# Recognition of an HPr domain-containing protein by a nanobody

A surface that mixes hydrocarbon with charge poses a double problem: a binder must cover the nonpolar groups without stranding the charged ones away from water or a partner. The site on this HPr domain-containing protein from Planctomycetales was such a surface, with valine, leucine and phenylalanine lying among glutamates, lysines and arginines on helices and loops.

Target sequence: METGNQPKATRAVEVKNPQGLHLRPGEAFARTASEFKSTIEVISGDRRVDGKSLLDIATLGASQGTQLEIEAHGPDAEVAVEVLAKIVETTSVDELTKEP

Starting nanobody: QVQLQESGGGLVQAGDSLRLSCAASGRTSSILTVGWFRQAPGKEREFVAGIYWYGGIAHYADFVKGRFTISRDNVKNTVYLQMNSLKPEDTAVYYCAAKSFIPGSSTGESEKYWGQGTQVTVSS

Folding the sequences together gives this model.
């Protein structure tokens, strides 16, 4: 039984980054997740890890093509899952250099 | 939507520093990236520096590494470009630009926003 009205958001994503969530993409994910007030979890099959923990994300080691679920609970949950989904799907420094 | 307002430009001498500001307002929670671009007279607009709104990961054009620093103030929704050791070649109009996601959109498309620009002039 859910005991409160705290916002919850979930987003299913496929890892599309050729590097997966290794090293730099994993660091980007964890650093970005840490800026949100919501709790963040990443689910891969039966594994559920803390999305704000660089170690947990690194040990998850999701490669390109892996299906993940991002789950957030808290006041910024919807923004958090949207932003983090972008990192899983499209994060690259090239996004910074191109004119919008 | 998102509005961007640059400030901090001016006339300085070679070797001086300036700090440009890009204040964001409106639906700032959906911003993904903010970048600084510049355009000198008769030249194409070129990338200077960019930063992810969340996480703060930054990247710089090769020509400005070591002299410029991009940063974000989490409280003021403002992105800064600290420009040190300015050269006459840095004379240009500097623009900030943002990409934002569209909440709830299934397409993954981003909206794009530009500021009006701020003039930086570096005399020798």
């Amino acid at each position: 039984m859910e005991t409160g009205n705290q916002p919850k958001a979930t987003r299913a994503v496929e890892v599309k980054n050729p590097q997966g969530l290794h090293l730099r993409p994993g660091e980007a994910f964890a650093r970005t997740a840490s800026e949100f007030k919501s709790t963040i979890e990443v689910i891969s099959g039966d594994r559920r890890v803390d999305g704000k923990s660089l170690l947990d994300i690194a040990t998850l080691g999701a490669s390109q093509g892996t299906q993940l679920e991002i789950e957030a609970h808290g006041p910024d949950a919807e923004v958090a899952v949207e932003v983090l989904a972008k990192i899983v799907e499209t994060t690259s420094v090239d996004e910074l250099t191109k004119e919008p | 939507q998102v509005q961007l307002q640059e400030s901090g430009g001016g006339l300085v001498q070679a070797g001086d520093s300036l700090r440009l500001s890009c204040a964001a307002s409106g639906r700032t929670s959906s911003i993904l990236t903010v970048g600084w671009f510049r355009q000198a007279p008769g030249k194409e607009r070129e990338f200077v520096a960019g930063i992810y709104w969340y996480g703060g990961i930054a990247h710089y054009a090769d020509f400005v590494k070591g002299r410029f620093t991009i940063s974000r103030d989490n409280v003021k929704n403002t992105v800064y470009l600290q420009m040190n050791s300015l050269k006459p070649e840095d004379t240009a109009v500097y623009y900030c630009a943002a990409k934002s996601f569209i909440p709830g959109s299934s397409t993954g498309e981003s909206e794009k926003y530009w500021g009006q620009g701020t003039q930086v002039t570096v005399s020798s």

Structures and outcomes alike were computed, not measured in an assay. Each mutant was made from and compared with the reference, the best design up to that point. Numbering runs sequentially along each chain, with no antibody scheme, and all mutations were in the binder.

## I51M + H59L

In CDR2, I51 grazed target L96, and H59 rested against target V93. The pair of mutations was predicted to be deleterious. M51 remained peripheral and L59 reached both target residues, but binder K99 lost its hydrogen bond to the backbone of target E95. That loss may have outweighed the added nonpolar contact.

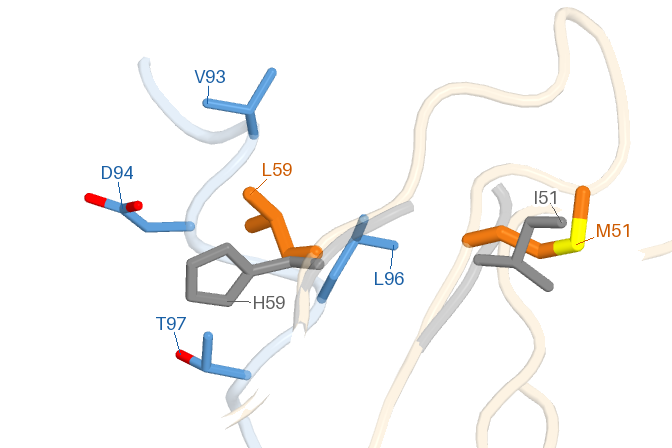
H59L and I51M near target V93 and L96, with old side chains gray, new ones orange and target residues blue. Only one of the repeated predictions is pictured each time, with dashes for its possible hydrogen bonds; some don't hold up in repeat predictions, and the text doesn't count them.

## Y54R

The ring of Y54, in CDR2, lay against target F36 and V83. With arginine there, the modelled interaction got weaker. The mutant could not be placed reliably on the target, and a flexible cation was probably a poor substitute for an aromatic ring on this hydrophobic patch.

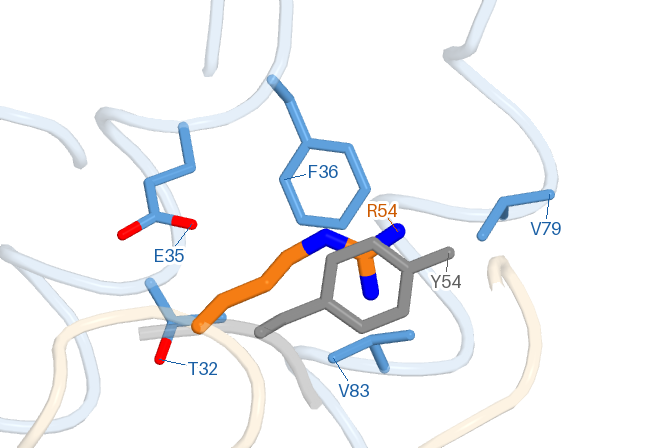
Y54R with target F36, V79 and V83.

## G55Q + G108R

Both glycines made backbone hydrogen bonds, G55 in CDR2 to target E35 and G108 in CDR3 to target K86. Replacing them was predicted to be strongly deleterious. No dependable binding geometry emerged. Glycine allows close approach and unusual backbone angles, which either new side chain might have prevented.

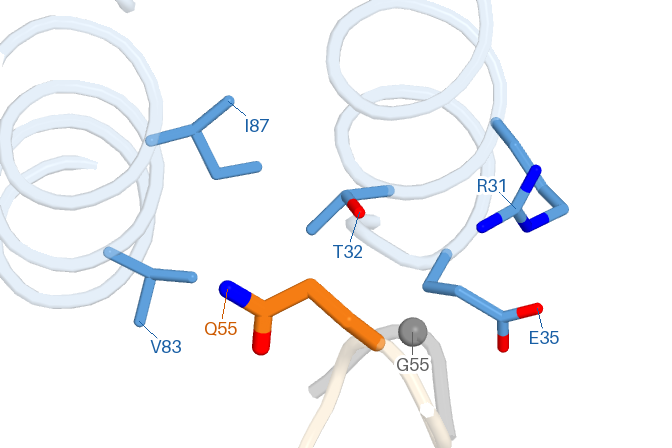
G55Q with target R31, T32 and E35.

## L32Q

L32, in CDR1, leaned on target K86. Glutamine weakened the modelled interaction and left the binder's placement uncertain. Lysine carries a hydrocarbon stem beneath its charged tip, and leucine plausibly matched that stem better than a polar amide did.

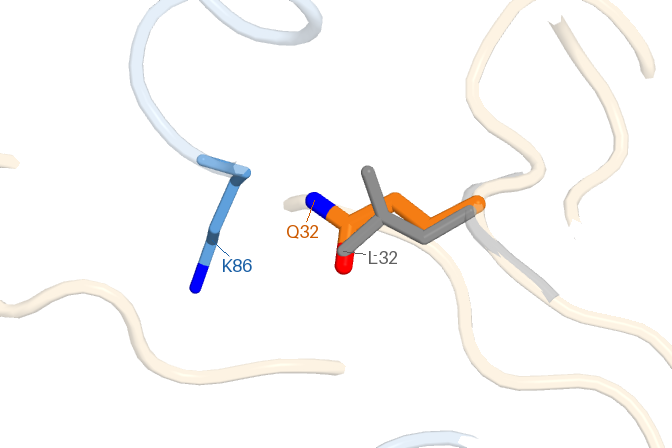
L32Q beside target K86.

## G55D

Here G55, whose backbone bonded to target E35, was mutated alone. The modelled interaction became much weaker, with no well-defined complex. Aspartate may have been repelled by that glutamate, although simply adding a side chain at so close an approach could have been enough.

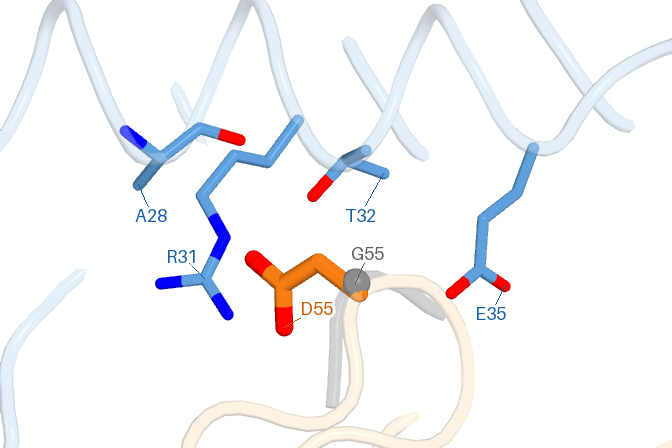
G55D laid onto the reference pose, with target R31, T32 and E35.

## L32Y

Tyrosine replaced the leucine that lay against target K86. The mutation was predicted to be beneficial, and this mutant succeeded the starting design as the reference. Y32 kept the lysine contact and also touched and hydrogen-bonded to target E95, against which binder Y52 now rested too. The ring apparently preserved a nonpolar face while carrying a hydroxyl within reach of a partner.

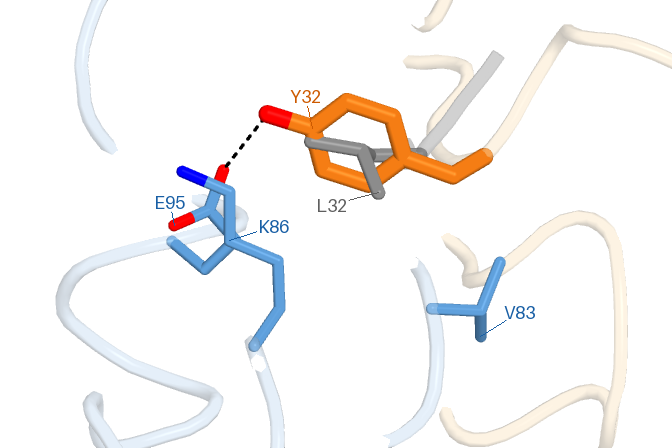
L32Y with target V83, K86 and E95.

## G50P + F101Y + S105M + G108V

F101, in CDR3, covered target E82 and V83. The others made only glancing contacts: G50 with target L96, S105 with target E82, and G108 with target R11, E82 and K86. Together the mutations were predicted to be strongly deleterious. No reliable complex was obtained. Proline and valine may have distorted backbone formerly accommodated by glycine, but no single mutation could be blamed.

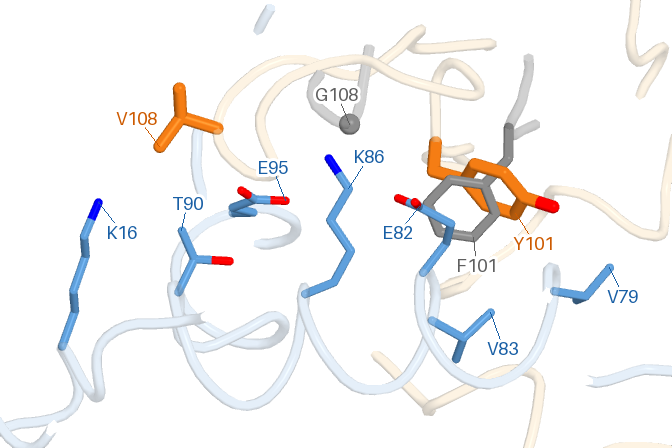
F101Y and G108V with target E82, V83 and K86.

## Y54V + G56N

In the reference, Y54 spanned target F36, V79 and V83, while G56 brushed target R31. The modelled interaction got weaker in this double mutant. V54 met target T32, E35 and F36 but neither valine, N56 grazed target E35, and binder G55 lost a backbone hydrogen bond to target R31. Valine seemed too short to bridge the hydrophobic patch, though the asparagine may also have disturbed the loop.

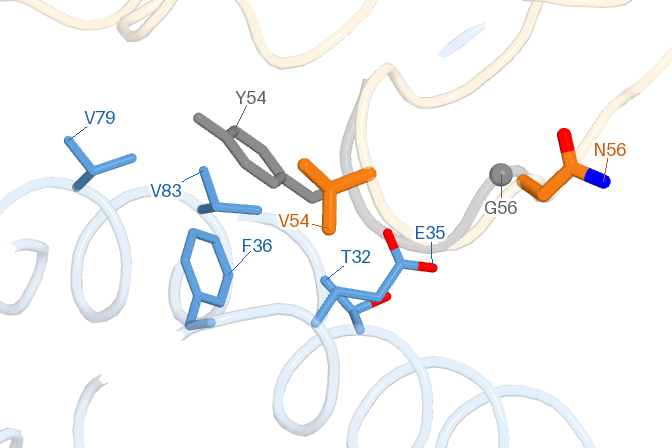
Y54V and G56N with target E35, F36, V79 and V83.

## K99T + F101G

Binder K99, in CDR3, held target E95 by a salt bridge and a hydrogen bond to its backbone, and also touched target P100. F101 lay over target E82 and V83. Shortening both was predicted to be deleterious. T99 scarcely reached the proline, and G101 had no persistent contact. Binder Y52 gained a hydrogen bond to target E95 while leaving target S92, apparently too little to repay the lost charge pairing and aromatic surface.

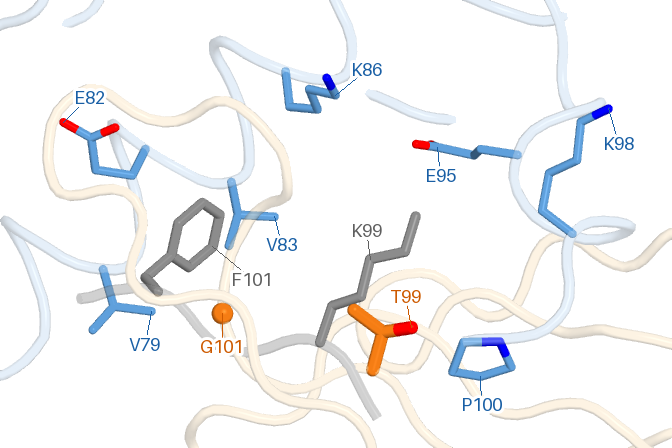
K99T and F101G with target E82, V83, E95 and P100.

## Y52N + G55E + F101R + G108Q

Y52, in CDR2, sat against target S92, E95 and L96, and the G55 backbone bonded to target R31 and E35. F101 covered target E82 and V83, while G108 skimmed target R11, E82 and K86. The modelled interaction weakened greatly, and no new contacts could be assigned with confidence. Losing two rings and two glycines probably compromised both packing and loop shape.

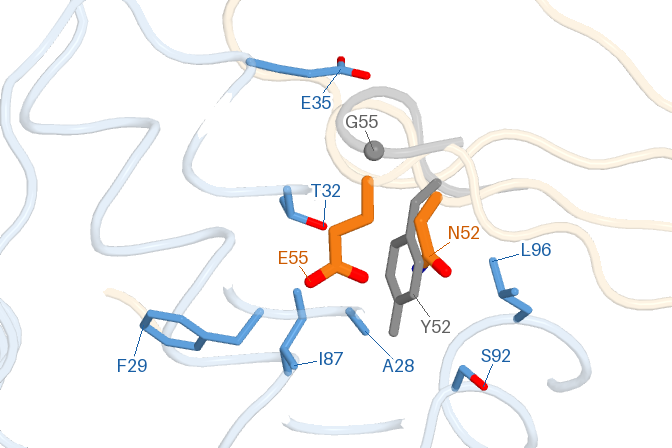
Y52N and G55E laid onto the reference pose, with target E35, S92 and L96.

## T33E

T33, in CDR1, adjoined target L96. Glutamate was predicted to be deleterious. E33 kept that contact and hydrogen-bonded to the backbone of target E95 and L96, but brought its negative charge close to target D94. Binder F37 and K112 gained contacts with target L96, whereas F37 left target E99 and P100, and binder Y32 lost its hydrogen bond. Repulsion and rearrangement likely cost more than the new bonds returned.

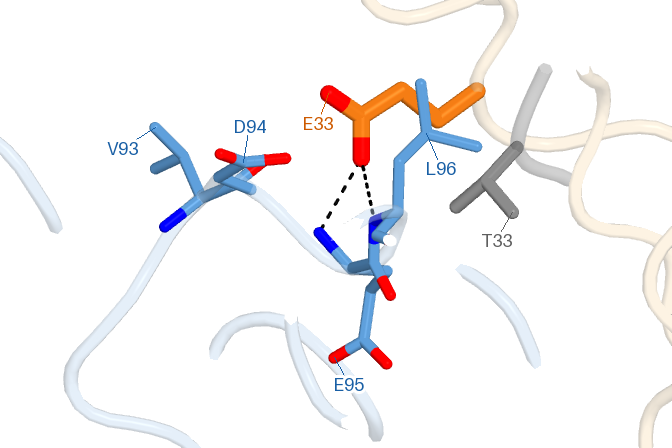
T33E with target D94, E95 and L96.

## Y32R

Y32 touched target K86 and E95, hydrogen-bonding to the latter. Arginine made the modelled interaction much weaker, and the binder found no convincing placement. Although it might have paired with the glutamate, it would also have put positive charge beside the lysine. Together with L32Q, this suggested a need for a largely nonpolar side chain.

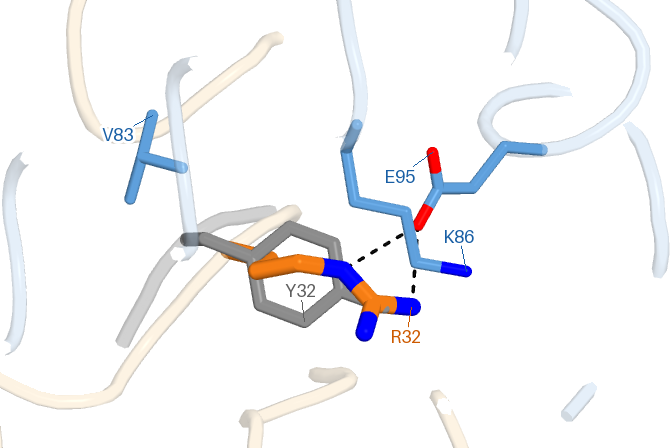
Y32R with target V83, K86 and E95.

## Y52H + Y54P + G55A + S105I

Y52 contacted target S92, E95 and L96, and Y54 covered target F36, V79 and V83. G55 bonded to target R31 and E35, while S105 just reached target E82. The combination was predicted to be strongly deleterious. Its geometry was unresolved, but three changes within a short stretch of CDR2, one a proline, plausibly disrupted that loop's fit.

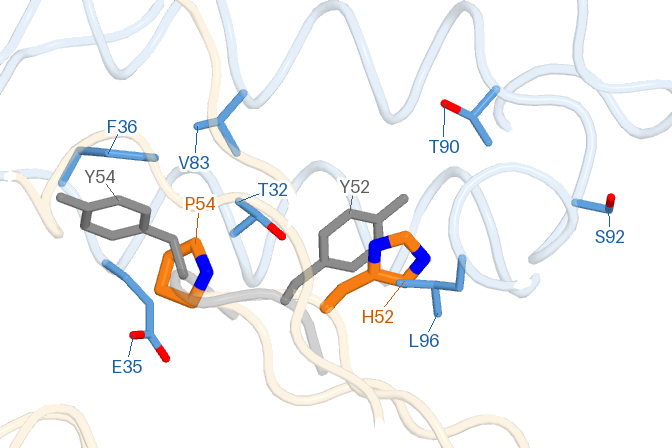
Y54P and Y52H with target F36, V83, S92 and L96.

## G50N + Y52R

G50 lay at the edge of target L96, which Y52 contacted along with target S92 and E95. A weaker modelled interaction followed. N50 only brushed target L96 and T97, and R52 only target I87. Elsewhere, binder F47 left target L96, binder A97 left target P100, and binder K99 lost its hydrogen bond. Removing the ring, or crowding position 50, seemed to loosen the neighbouring interface.

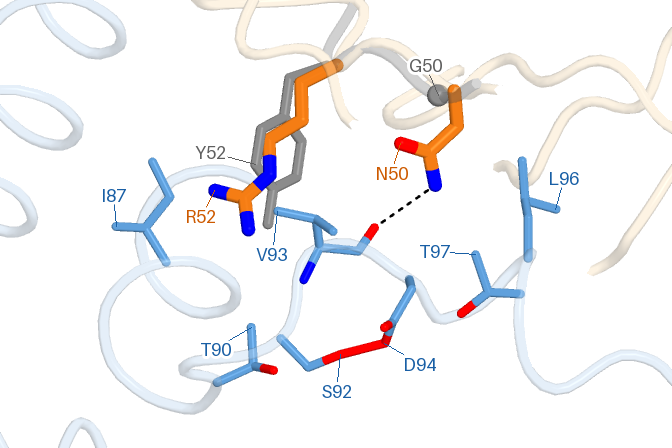
Y52R and G50N with target I87, S92, L96 and T97.

## Y52W + I57T

Y52 rested on target S92, E95 and L96, and I57, also in CDR2, on target A28. The modelled interaction got stronger, and both mutations joined L32Y in the reference. W52 spread across target K86, I87, E95 and L96 and hydrogen-bonded to target S92, while T57 bonded to target R31. The broader ring, the new hydroxyl or both could have supplied the gain.

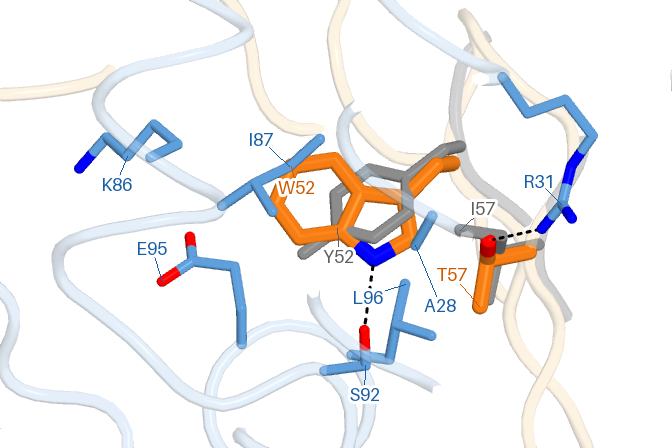
Y52W and I57T with target R31, I87, S92 and L96.

## Y32L + W52Y + A58T + S110T

Y32 engaged target K86 and E95, as did W52, which also met target I87, S92 and L96. A58 in CDR2 grazed target L96, and S110 in CDR3 had no lasting contact. These mutations, two of them reversions, were predicted to be strongly beneficial, and the mutant became the reference.

L32 now touched target V83, K86 and E95, Y52 resumed its earlier contacts, and binder H59 gained target L96. T58 remained marginal and T110 still lacked a steady partner. The threonines may have acted through loop shape, but the contacts did not explain so large a gain.

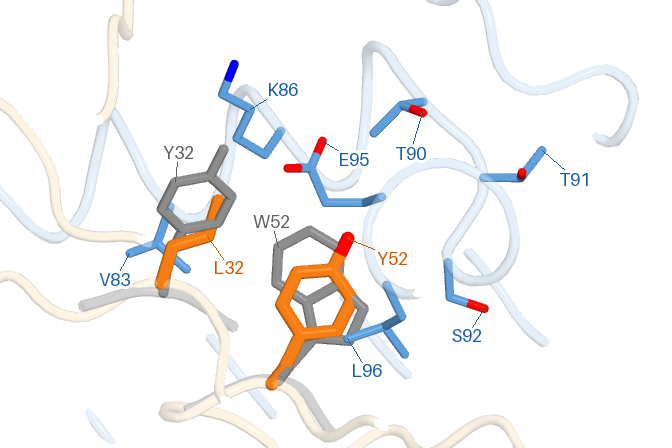
W52Y and Y32L with target V83, K86, S92, E95 and L96.

## K99N

Binder K99 still made its salt bridge and hydrogen bond with target E95. On mutation to asparagine, the modelled interaction weakened sharply. N99 made no persistent contact, and the nanobody adopted a different pose. As K99T had hinted, the reach and charge of lysine probably helped to anchor the binder.

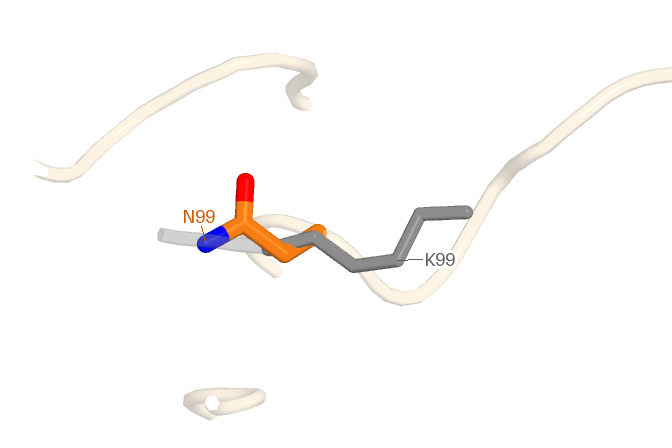
K99N with the old binder laid onto the new pose and no target residue close enough to be drawn.

## Y52N + G55Y

Y52 again lay against target S92, E95 and L96, and the G55 backbone bonded to target R31 and E35. This pair was predicted to be strongly deleterious, and yielded no trustworthy arrangement. The lost ring may have mattered, but every mutant with a side chain at position 55 had fared similarly, suggesting a constraint of space or backbone shape more than of charge.

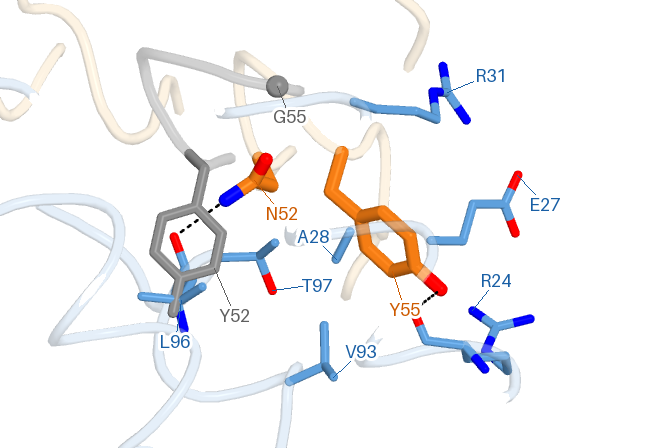
G55Y and Y52N with target A28, R31, V93 and L96.

## I57T + A58T + S110T: the net change

The best design overall carried these three mutations, with positions 32 and 52 back at their original residues. Its modelled interaction was far stronger than that of the starting nanobody, and its interface was predicted with confidence.

Final nanobody: QVQLQESGGGLVQAGDSLRLSCAASGRTSSILTVGWFRQAPGKEREFVAGIYWYGGTTHYADFVKGRFTISRDNVKNTVYLQMNSLKPEDTAVYYCAAKSFIPGSSTGETEKYWGQGTQVTVSS

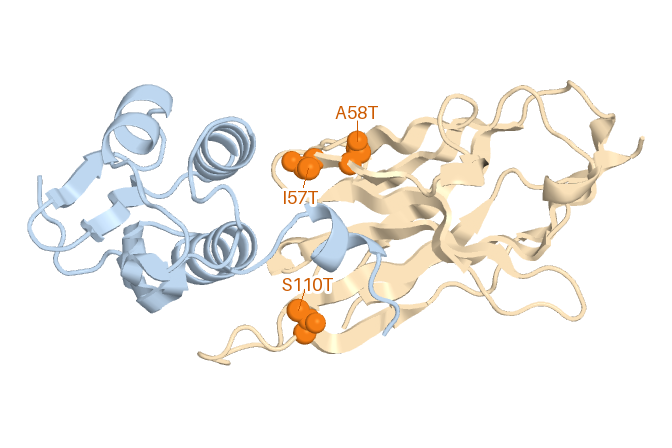
The whole final complex, with the target pale blue, the binder pale orange and side chains that differ from the start as orange spheres.

The predictions favored a binder that covered the target's nonpolar surfaces: Y54 on target F36, V79 and V83, tyrosine or tryptophan at position 52 beside target L96, and leucine or tyrosine at position 32 against target K86. Binder T33, F47 and H59 also gathered around target L96, and F101 covered target E82, V83 and K86. Positions 52 and 101 were never mutated alone, so their apparent preference for a large ring was less certain.

Among polar contacts, the predictions favored a long cation, K99, for target E95, and glycine at position 55 presenting its backbone to target R31 and E35. Binder T57 and framework R72, respectively, added a hydrogen bond and a salt bridge to those two residues. Threonines at 57, 58 and 110 belonged to favored combinations, without individual proof of benefit.

The changes to avoid, by these predictions, were any side chain at 55, glutamine or arginine at 32, arginine at 54, a short neutral residue at 99, and an acid at 33 near target D94. Replacing G108, whose backbone bonded to target E82 and K86 in the final complex, also appeared unfavorable, although it was tested only alongside other mutations.